# Fitting a minibinder to a Nocardia type VII secretion target

A lone cysteine sits on one helix of this type VII secretion target from Nocardia, amid leucines and an isoleucine, with arginines a little farther along. Facing it is a helical minibinder of 93 residues.

The target sequence: MTGPNGNELQVDTAALQKFATNLRTEATDVTSLGAGAGFNFASGALPGTDFGTVVTSATDTLNNCLQRINERLGTVADNMQNAAGKFELAEAEFADKLKTIGLEVK

The starting binder: SRLRRRLDRAVELTEEIKKRSDPPGAKAAQALITLVKRTSAFVLDAELGGGAARPALDPLEKVLESLKKHVPPEMAEAADVALEIVDELRAEQ

Co-folded model of the target and the binder:
Amino acid sequence: MTGPNGNELQVDTAALQKFATNLRTEATDVTSLGAGAGFNFASGALPGTDFGTVVTSATDTLNNCLQRINERLGTVADNMQNAAGKFELAEAEFADKLKTIGLEVK
Amino acid sequence: SRLRRRLDRAVELTEEIKKRSDPPGAKAAQALITLVKRTSAFVLDAELGGGAARPALDPLEKVLESLKKHVPPEMAEAADVALEIVDELRAEQ
Repeated sequence: MTGPNGNELQVDTAALQKFATNLRTEATDVTSLGAGAGFNFASGALPGTDFGTVVTSATDTLNNCLQRINERLGTVADNMQNAAGKFELAEAEFADKLKTIGLEVK
Repeated sequence: SRLRRRLDRAVELTEEIKKRSDPPGAKAAQALITLVKRTSAFVLDAELGGGAARPALDPLEKVLESLKKHVPPEMAEAADVALEIVDELRAEQ
């Protein structure tokens, strides 16, 4: 069953859903990176060096950017999930129209 | 992507180094793993058309350079992979 524009847009809804799931996994990983468990730990990872100071000065910027990436990954995942659902519905409507046309011809 | 696969390989290498390391070395390896994964998240955002990583590129570079100066050569190589990719992200901006 193909959607209305299957020839010009070949959408694999299962691939879109898998991509959305992978993005949510990435967003979860980004959250743990931005929540500071690894990054706060990182500030003390090399005692006696300048690393802690450099990490501390970078922390707010890196965490802010990671938070925005996390939000964007979630948004993209939601959009992909919604698009997959819309293509599946369009395919079902197309199948129903074919059945209706076939019954009327008979 | 090619860039993210390189970063994934750097993470895998650094995870193995972490397993072999004493507690201070494992701490440093975990810090590097976190930084490489952050770089990978920035690459993913850029591949999806985003620009959220732009303010972080210079701070990330400074953190990676500082780490590189204080770790063994095999970890320094993993940091270099991330540094090269930061440069590639900056060039795309």

All structures and binding effects described here come from prediction rather than measurement. Each candidate makes one or more replacements in the running best, which begins as the starting binder, and is compared with it.

## Around the target's D50 and C65

Should S66V, in the binder's third helix, bind worse than the running best? No, predicted binding is about the same. Valine gives up serine's hydrogen bond to the target's D50 but still rests against D50 and F51. The binder's K69 and H70 also lose their polar links to D50, apparently at little net cost. The starting binder stays.

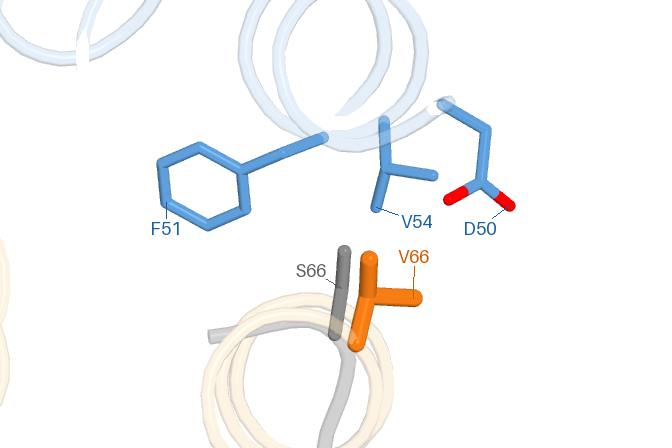
S66V beside the target's D50, F51 and V54, with the old side chain gray, the new one orange and target residues blue. Dashes in these pictures mark polar contacts in a single prediction; some don't hold up in repeat predictions, and the text doesn't count them.

Do K27H and S66R together reduce affinity? No, computed affinity seems steady, and neither is kept. In the second helix, H27 retains the target's A45 and adds F41. R66 forms a salt bridge with the target's D50 while the binder's K69 loses its own, so one charge pair may simply substitute for another.

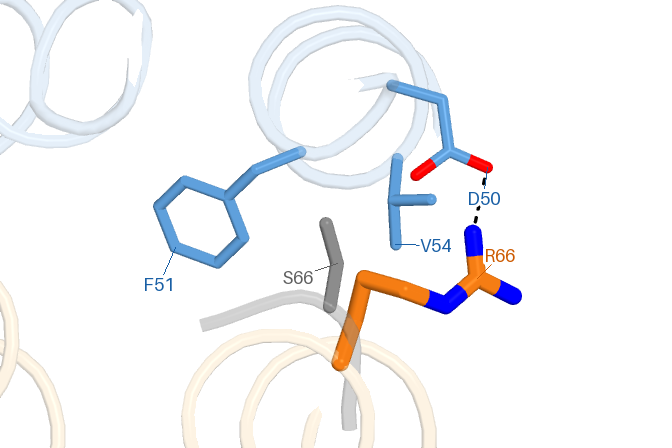
S66R with the target's D50, F51 and V54.

Is F42M, in the second helix, a help or a liability? It improves predicted binding and becomes the running best. Phenylalanine touches the target's L62, C65, L66 and I69, whereas methionine meets only C65 and I69. The contacts alone do not explain the gain, though a flexible chain may settle against this helix more easily than a rigid ring.

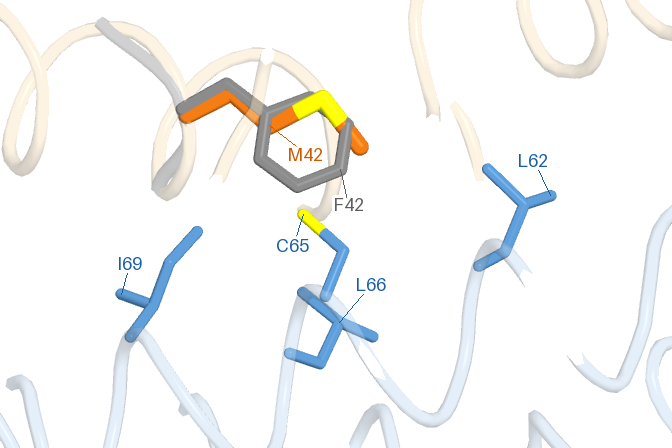
F42M with the target's L62, C65, L66 and I69.

Does S66H strengthen binding? No, modelled binding gets weaker, so serine stays. Histidine touches only the target's V54, giving up F51 and the hydrogen bond to D50. Valine and arginine both remain in contact with D50, which suggests that losing touch with it is part of the problem.

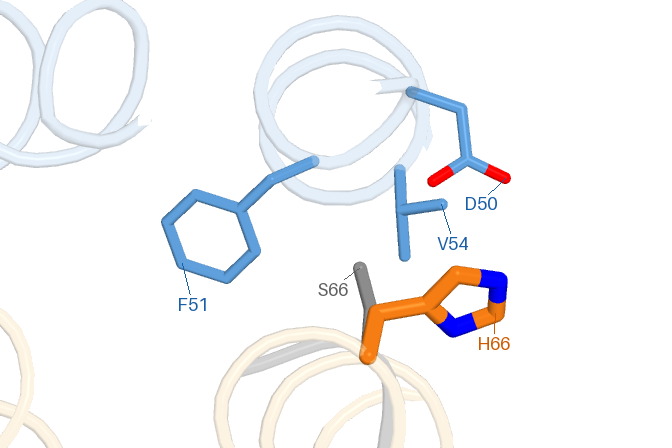
S66H with the target's D50, F51 and V54.

## The second helix and the loop beyond it

Should T34F, R38I and E47D together bind worse than the running best? No, they are predicted to bind far better, and all three are carried forward. Where threonine touches only the target's F41, F34 spreads across L33, G38, F39, F41 and L66. I38 abandons arginine's hydrogen bonds to the target's N63 and L33 backbone and lies against L62 and L66. Position 47 makes no lasting contact either way. Nonpolar side chains plausibly suit this greasy patch, but this candidate cannot apportion the credit.

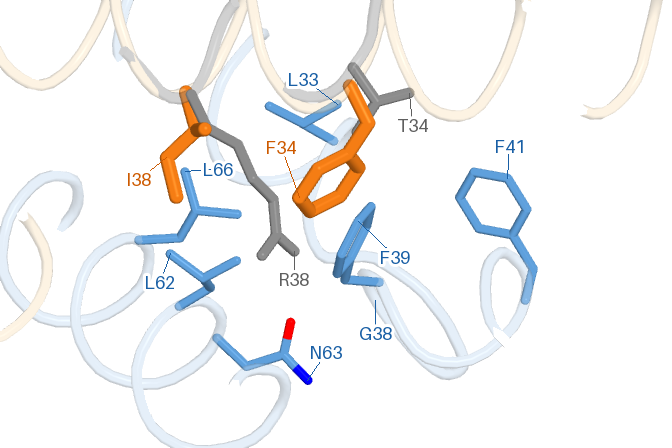
R38I and T34F with the target's L33, G38, F39, F41, L62, N63 and L66.

Do L35F and A52L reduce affinity? No, predicted affinity increases, and the pair joins the running best. F35 extends leucine's contact with the target's F39 to A42, F51, V55 and L62. In the binder's loop, L52 reaches beyond the target's R68 to I69 and R72. Either could help by covering more nonpolar surface, which includes the carbon stems of those arginines.

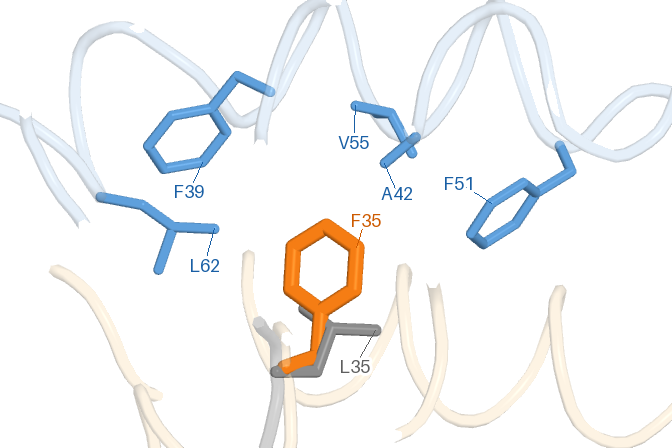
L35F with the target's F39, A42, F51, V55 and L62.

Are F34S and L52D an improvement or a liability? They are a large predicted liability and are discarded. S34 only grazes the target's L33, leaving G38 and F39. D52 forms salt bridges with the target's R68 and R72 but loses I69, and the binder's L48 loses its backbone hydrogen bond to R72. The new charge pairs seem unable to repay the lost packing, although either replacement could be responsible.

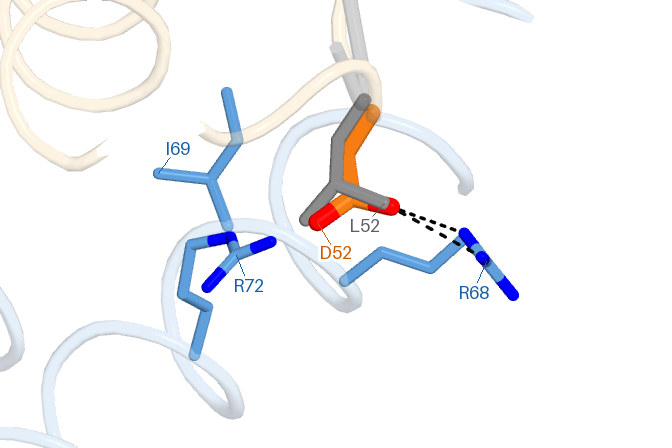
L52D with the target's R68, I69 and R72.

Do F35V and K69M strengthen binding? No, computed binding stays about the same, and neither is adopted. V35 loses the ring's whole footprint, from the target's F39 to L62, and M69 loses the salt bridge to D50. The binder's F34 picks up the target's A42, but that hardly explains such tolerance. It hints that L52 may matter more than F35 in their joint gain.

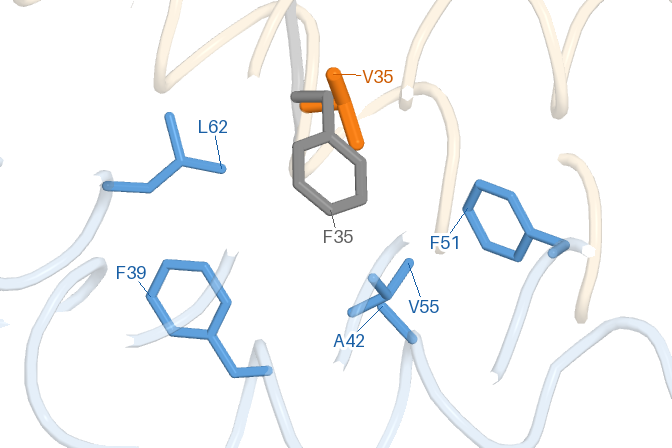
F35V with the target's F39, A42, F51, V55 and L62.

Should A31S, A56L and K62R bind worse than the running best? Yes, the prediction is worse, so they are left behind. Each keeps its target partners: A42 and F51 for S31, C65 for L56, and a faint brush with V54 for R62. The binder's M42, however, loses C65. Leucine may crowd it, or serine's hydroxyl may sit poorly among nonpolar neighbours; the contacts cannot say which.

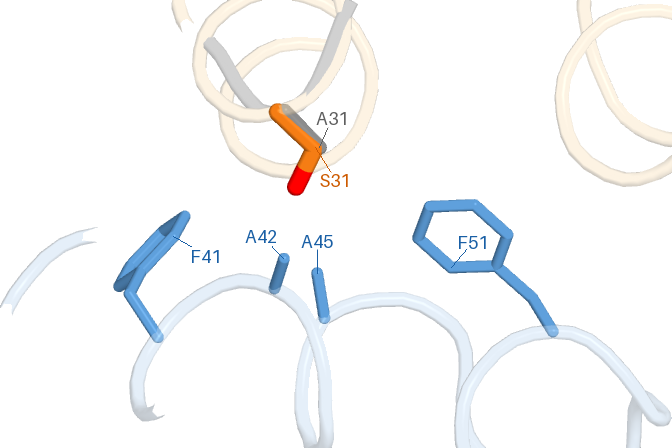
A31S with the target's F41, A42, A45 and F51.

Do A31P, F34E and L48V reduce affinity? Yes, modelled affinity falls sharply, and the running best stands. P31 trades the target's A42 for F41 and A45, but proline tends to distort a helix. E34 brings a charge to the nonpolar patch and scarcely reaches the target's L33. V48 meets the target's L73 and V76, while the backbone hydrogen bond to R72 passes to the binder's G50. Proline and glutamate are the likelier culprits, though neither is isolated.

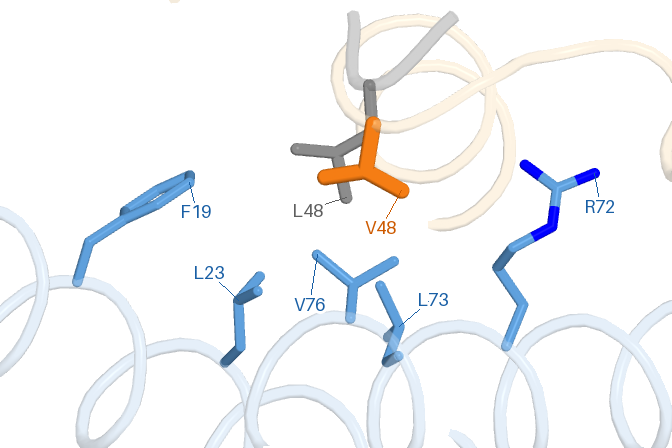
L48V with the target's F19, L23, R72, L73 and V76.

## The first and third helices, and the phenylalanine patch

Does R20S help binding or hurt it? Neither; it is predicted to be neutral and is not kept. This position in the binder's first helix has no persistent contact with the target as arginine or as serine, so there is probably little to gain or lose.

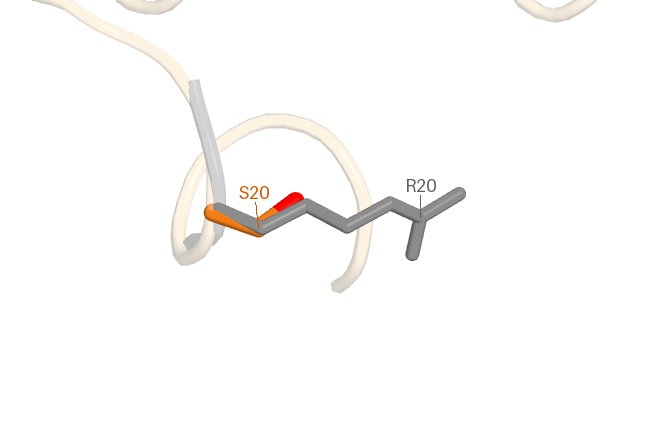
R20S, with no target residue close enough to be drawn.

Do V63I and L67F, in the third helix, strengthen binding? No, expected binding stays about the same, and the pair is set aside. I63 adds the target's A58 to F51, V54 and V55, and F67 adds L46 to F51. Meanwhile the binder's K27, A31 and F35 lose the target's A45, F51 and L62, respectively. Extra bulk on one helix may just displace packing from its neighbour.

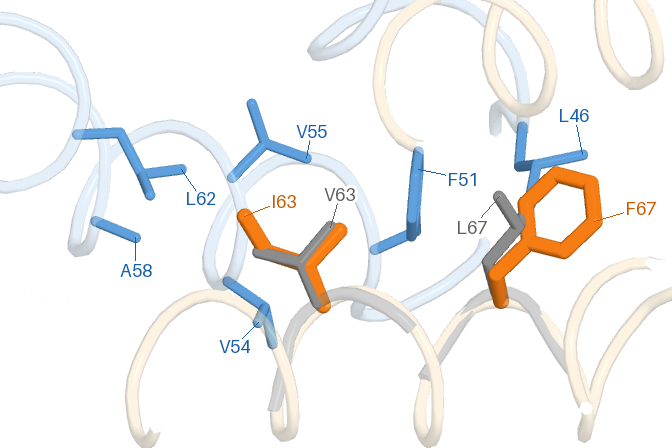
V63I and L67F with the target's L46, F51, V54, V55, A58 and L62.

Should F34H bind worse than the running best? No, it is predicted to bind about equally well, and phenylalanine stays. Histidine covers the same target residues, L33, G38 and F39. Since it is much more polar, a flat ring that spans the patch may count for more than greasiness alone. Glycine's lack of a side chain leaves room for such a ring.

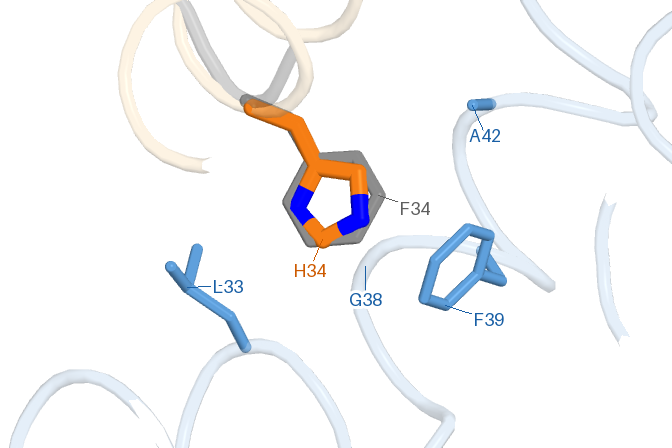
F34H with the target's L33, G38, F39 and A42.

Do S66F and L67V reduce affinity? No, predicted affinity holds steady, and neither is carried forward. F66 loses the hydrogen bond but lies across the target's L46, T49, D50, F51 and V54, while V67 keeps F51. The binder's A31 and F35 lose F51, possibly offsetting the new packing. Like valine and arginine at 66, phenylalanine stays in touch with D50.

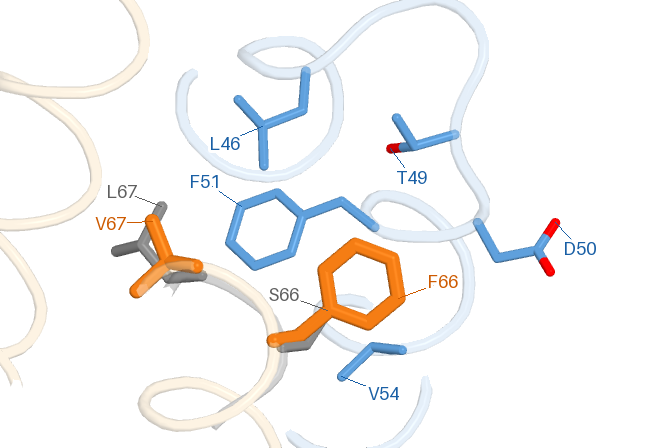
S66F and L67V with the target's L46, T49, D50, F51 and V54.

## Around the target's R72, L33 and V54

Do D45N and L67R improve binding, or are they a liability? They are a modelled liability and are dropped. In the second helix, N45 still touches the target's I69 but loses both the salt bridge and the backbone hydrogen bond to R72. R67 keeps the target's F51 and adds L46, placing a charge among nonpolar groups. Either could account for the decline.

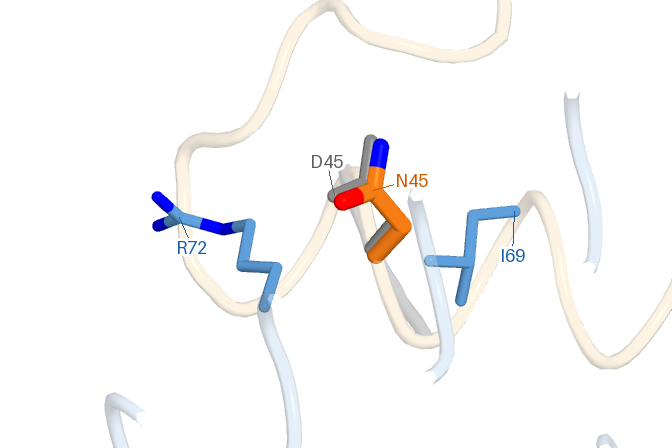
D45N with the target's I69 and R72.

Do R4K and L52F strengthen binding? No, predicted binding weakens, so the running best is unchanged. In the first helix, K4 preserves the salt bridge to the target's E26. F52 still lies along the target's R68 and R72 but misses I69, as aspartate does. Leucine's branched shape may reach that isoleucine better, though a cost from R4K cannot be excluded.

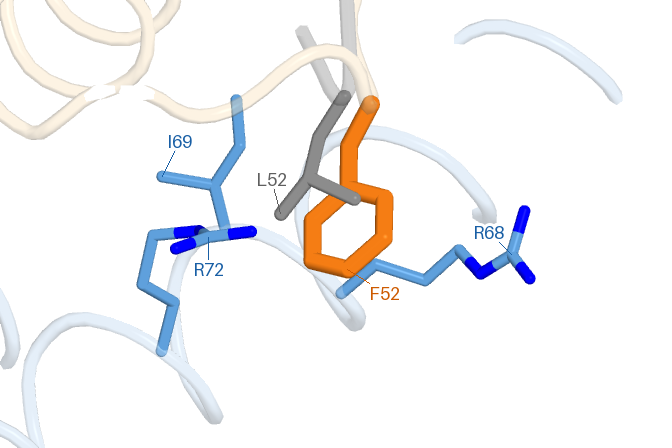
L52F with the target's R68, I69 and R72.

Should F34T bind worse than the running best? Yes, the computed outcome is worse, and phenylalanine remains. Restoring the original threonine leaves only glancing contact with the target's L33 and F39, and none with G38. This lone replacement shows that F34 contributes in the present design, probably through the coverage that histidine also supplies and serine and glutamate lack.

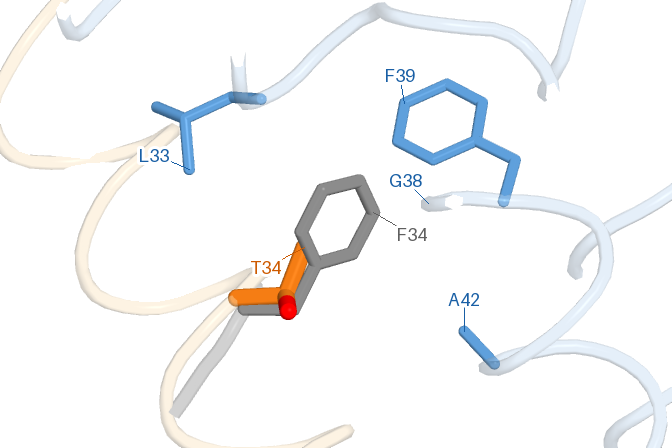
F34T with the target's L33, G38, F39 and A42.

Does G49Q reduce affinity? No, modelled affinity seems steady, and glycine is retained. Both residues at this binder loop position only skim the target's R72, so the added side chain apparently finds little to do.

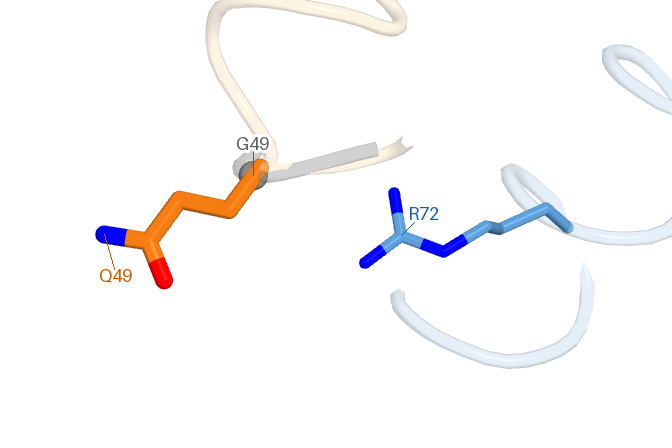
G49Q with the target's R72.

Is V63A a help or a liability? Neither; it is neutral in the prediction, and valine stays. Alanine loses the target's V55 and only brushes F51 and V54, while the binder's S66 gains F51. With isoleucine also tolerated alongside L67F, size seems to matter little here.

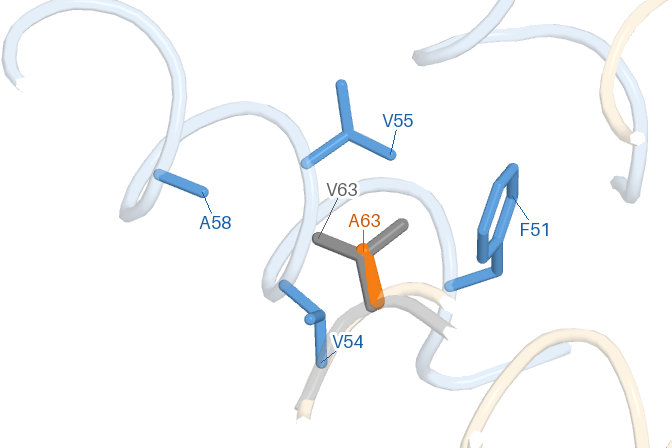
V63A with the target's F51, V54, V55 and A58.

## What this target wants from a binder

The overall best carries T34F, L35F, R38I, F42M, E47D and A52L. It is predicted to bind far better than the starting binder, with a confidently modelled interface.

Its sequence: SRLRRRLDRAVELTEEIKKRSDPPGAKAAQALIFFVKITSAMVLDADLGGGLARPALDPLEKVLESLKKHVPPEMAEAADVALEIVDELRAEQ

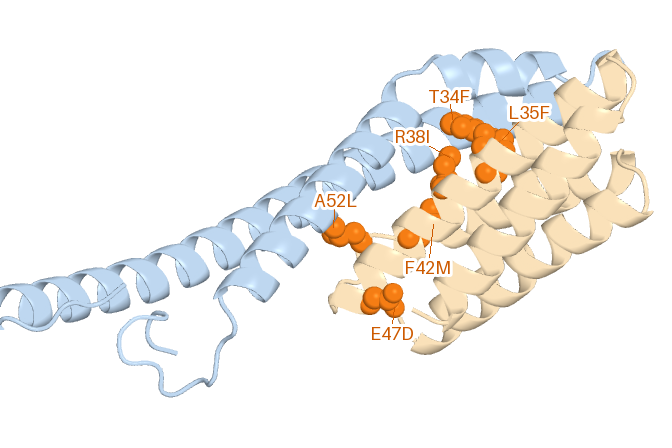
The whole final complex, with the target pale blue, the binder pale orange and side chains that differ from the start as orange spheres.

The predictions favor an interface carried by the binder's second helix and the following loop. The clearest preferences are a ring at binder position 34, phenylalanine or histidine, over the target's L33, G38 and F39, and methionine rather than phenylalanine at 42, beside the target's C65.

With less certainty, because these were changed in combination, they favor isoleucine at 38 against the target's F39 and L66, leucine at 52 reaching I69, aspartate at 45 paired with R72, and alanine at 31 and 56. The binder's F35 makes broad contact but appears replaceable. Binder positions 20, 49 and 63 tolerate the changes tried, as does 66 where it still meets the target's D50.

The predictions argue against small or acidic side chains at 34 and histidine at 66, and suggest caution with proline at 31, aspartate or phenylalanine at 52, and arginine at 67. Added contacts and salt bridges are no guarantee of better predicted binding; what this target seems to reward is a side chain shaped to the surface beneath it.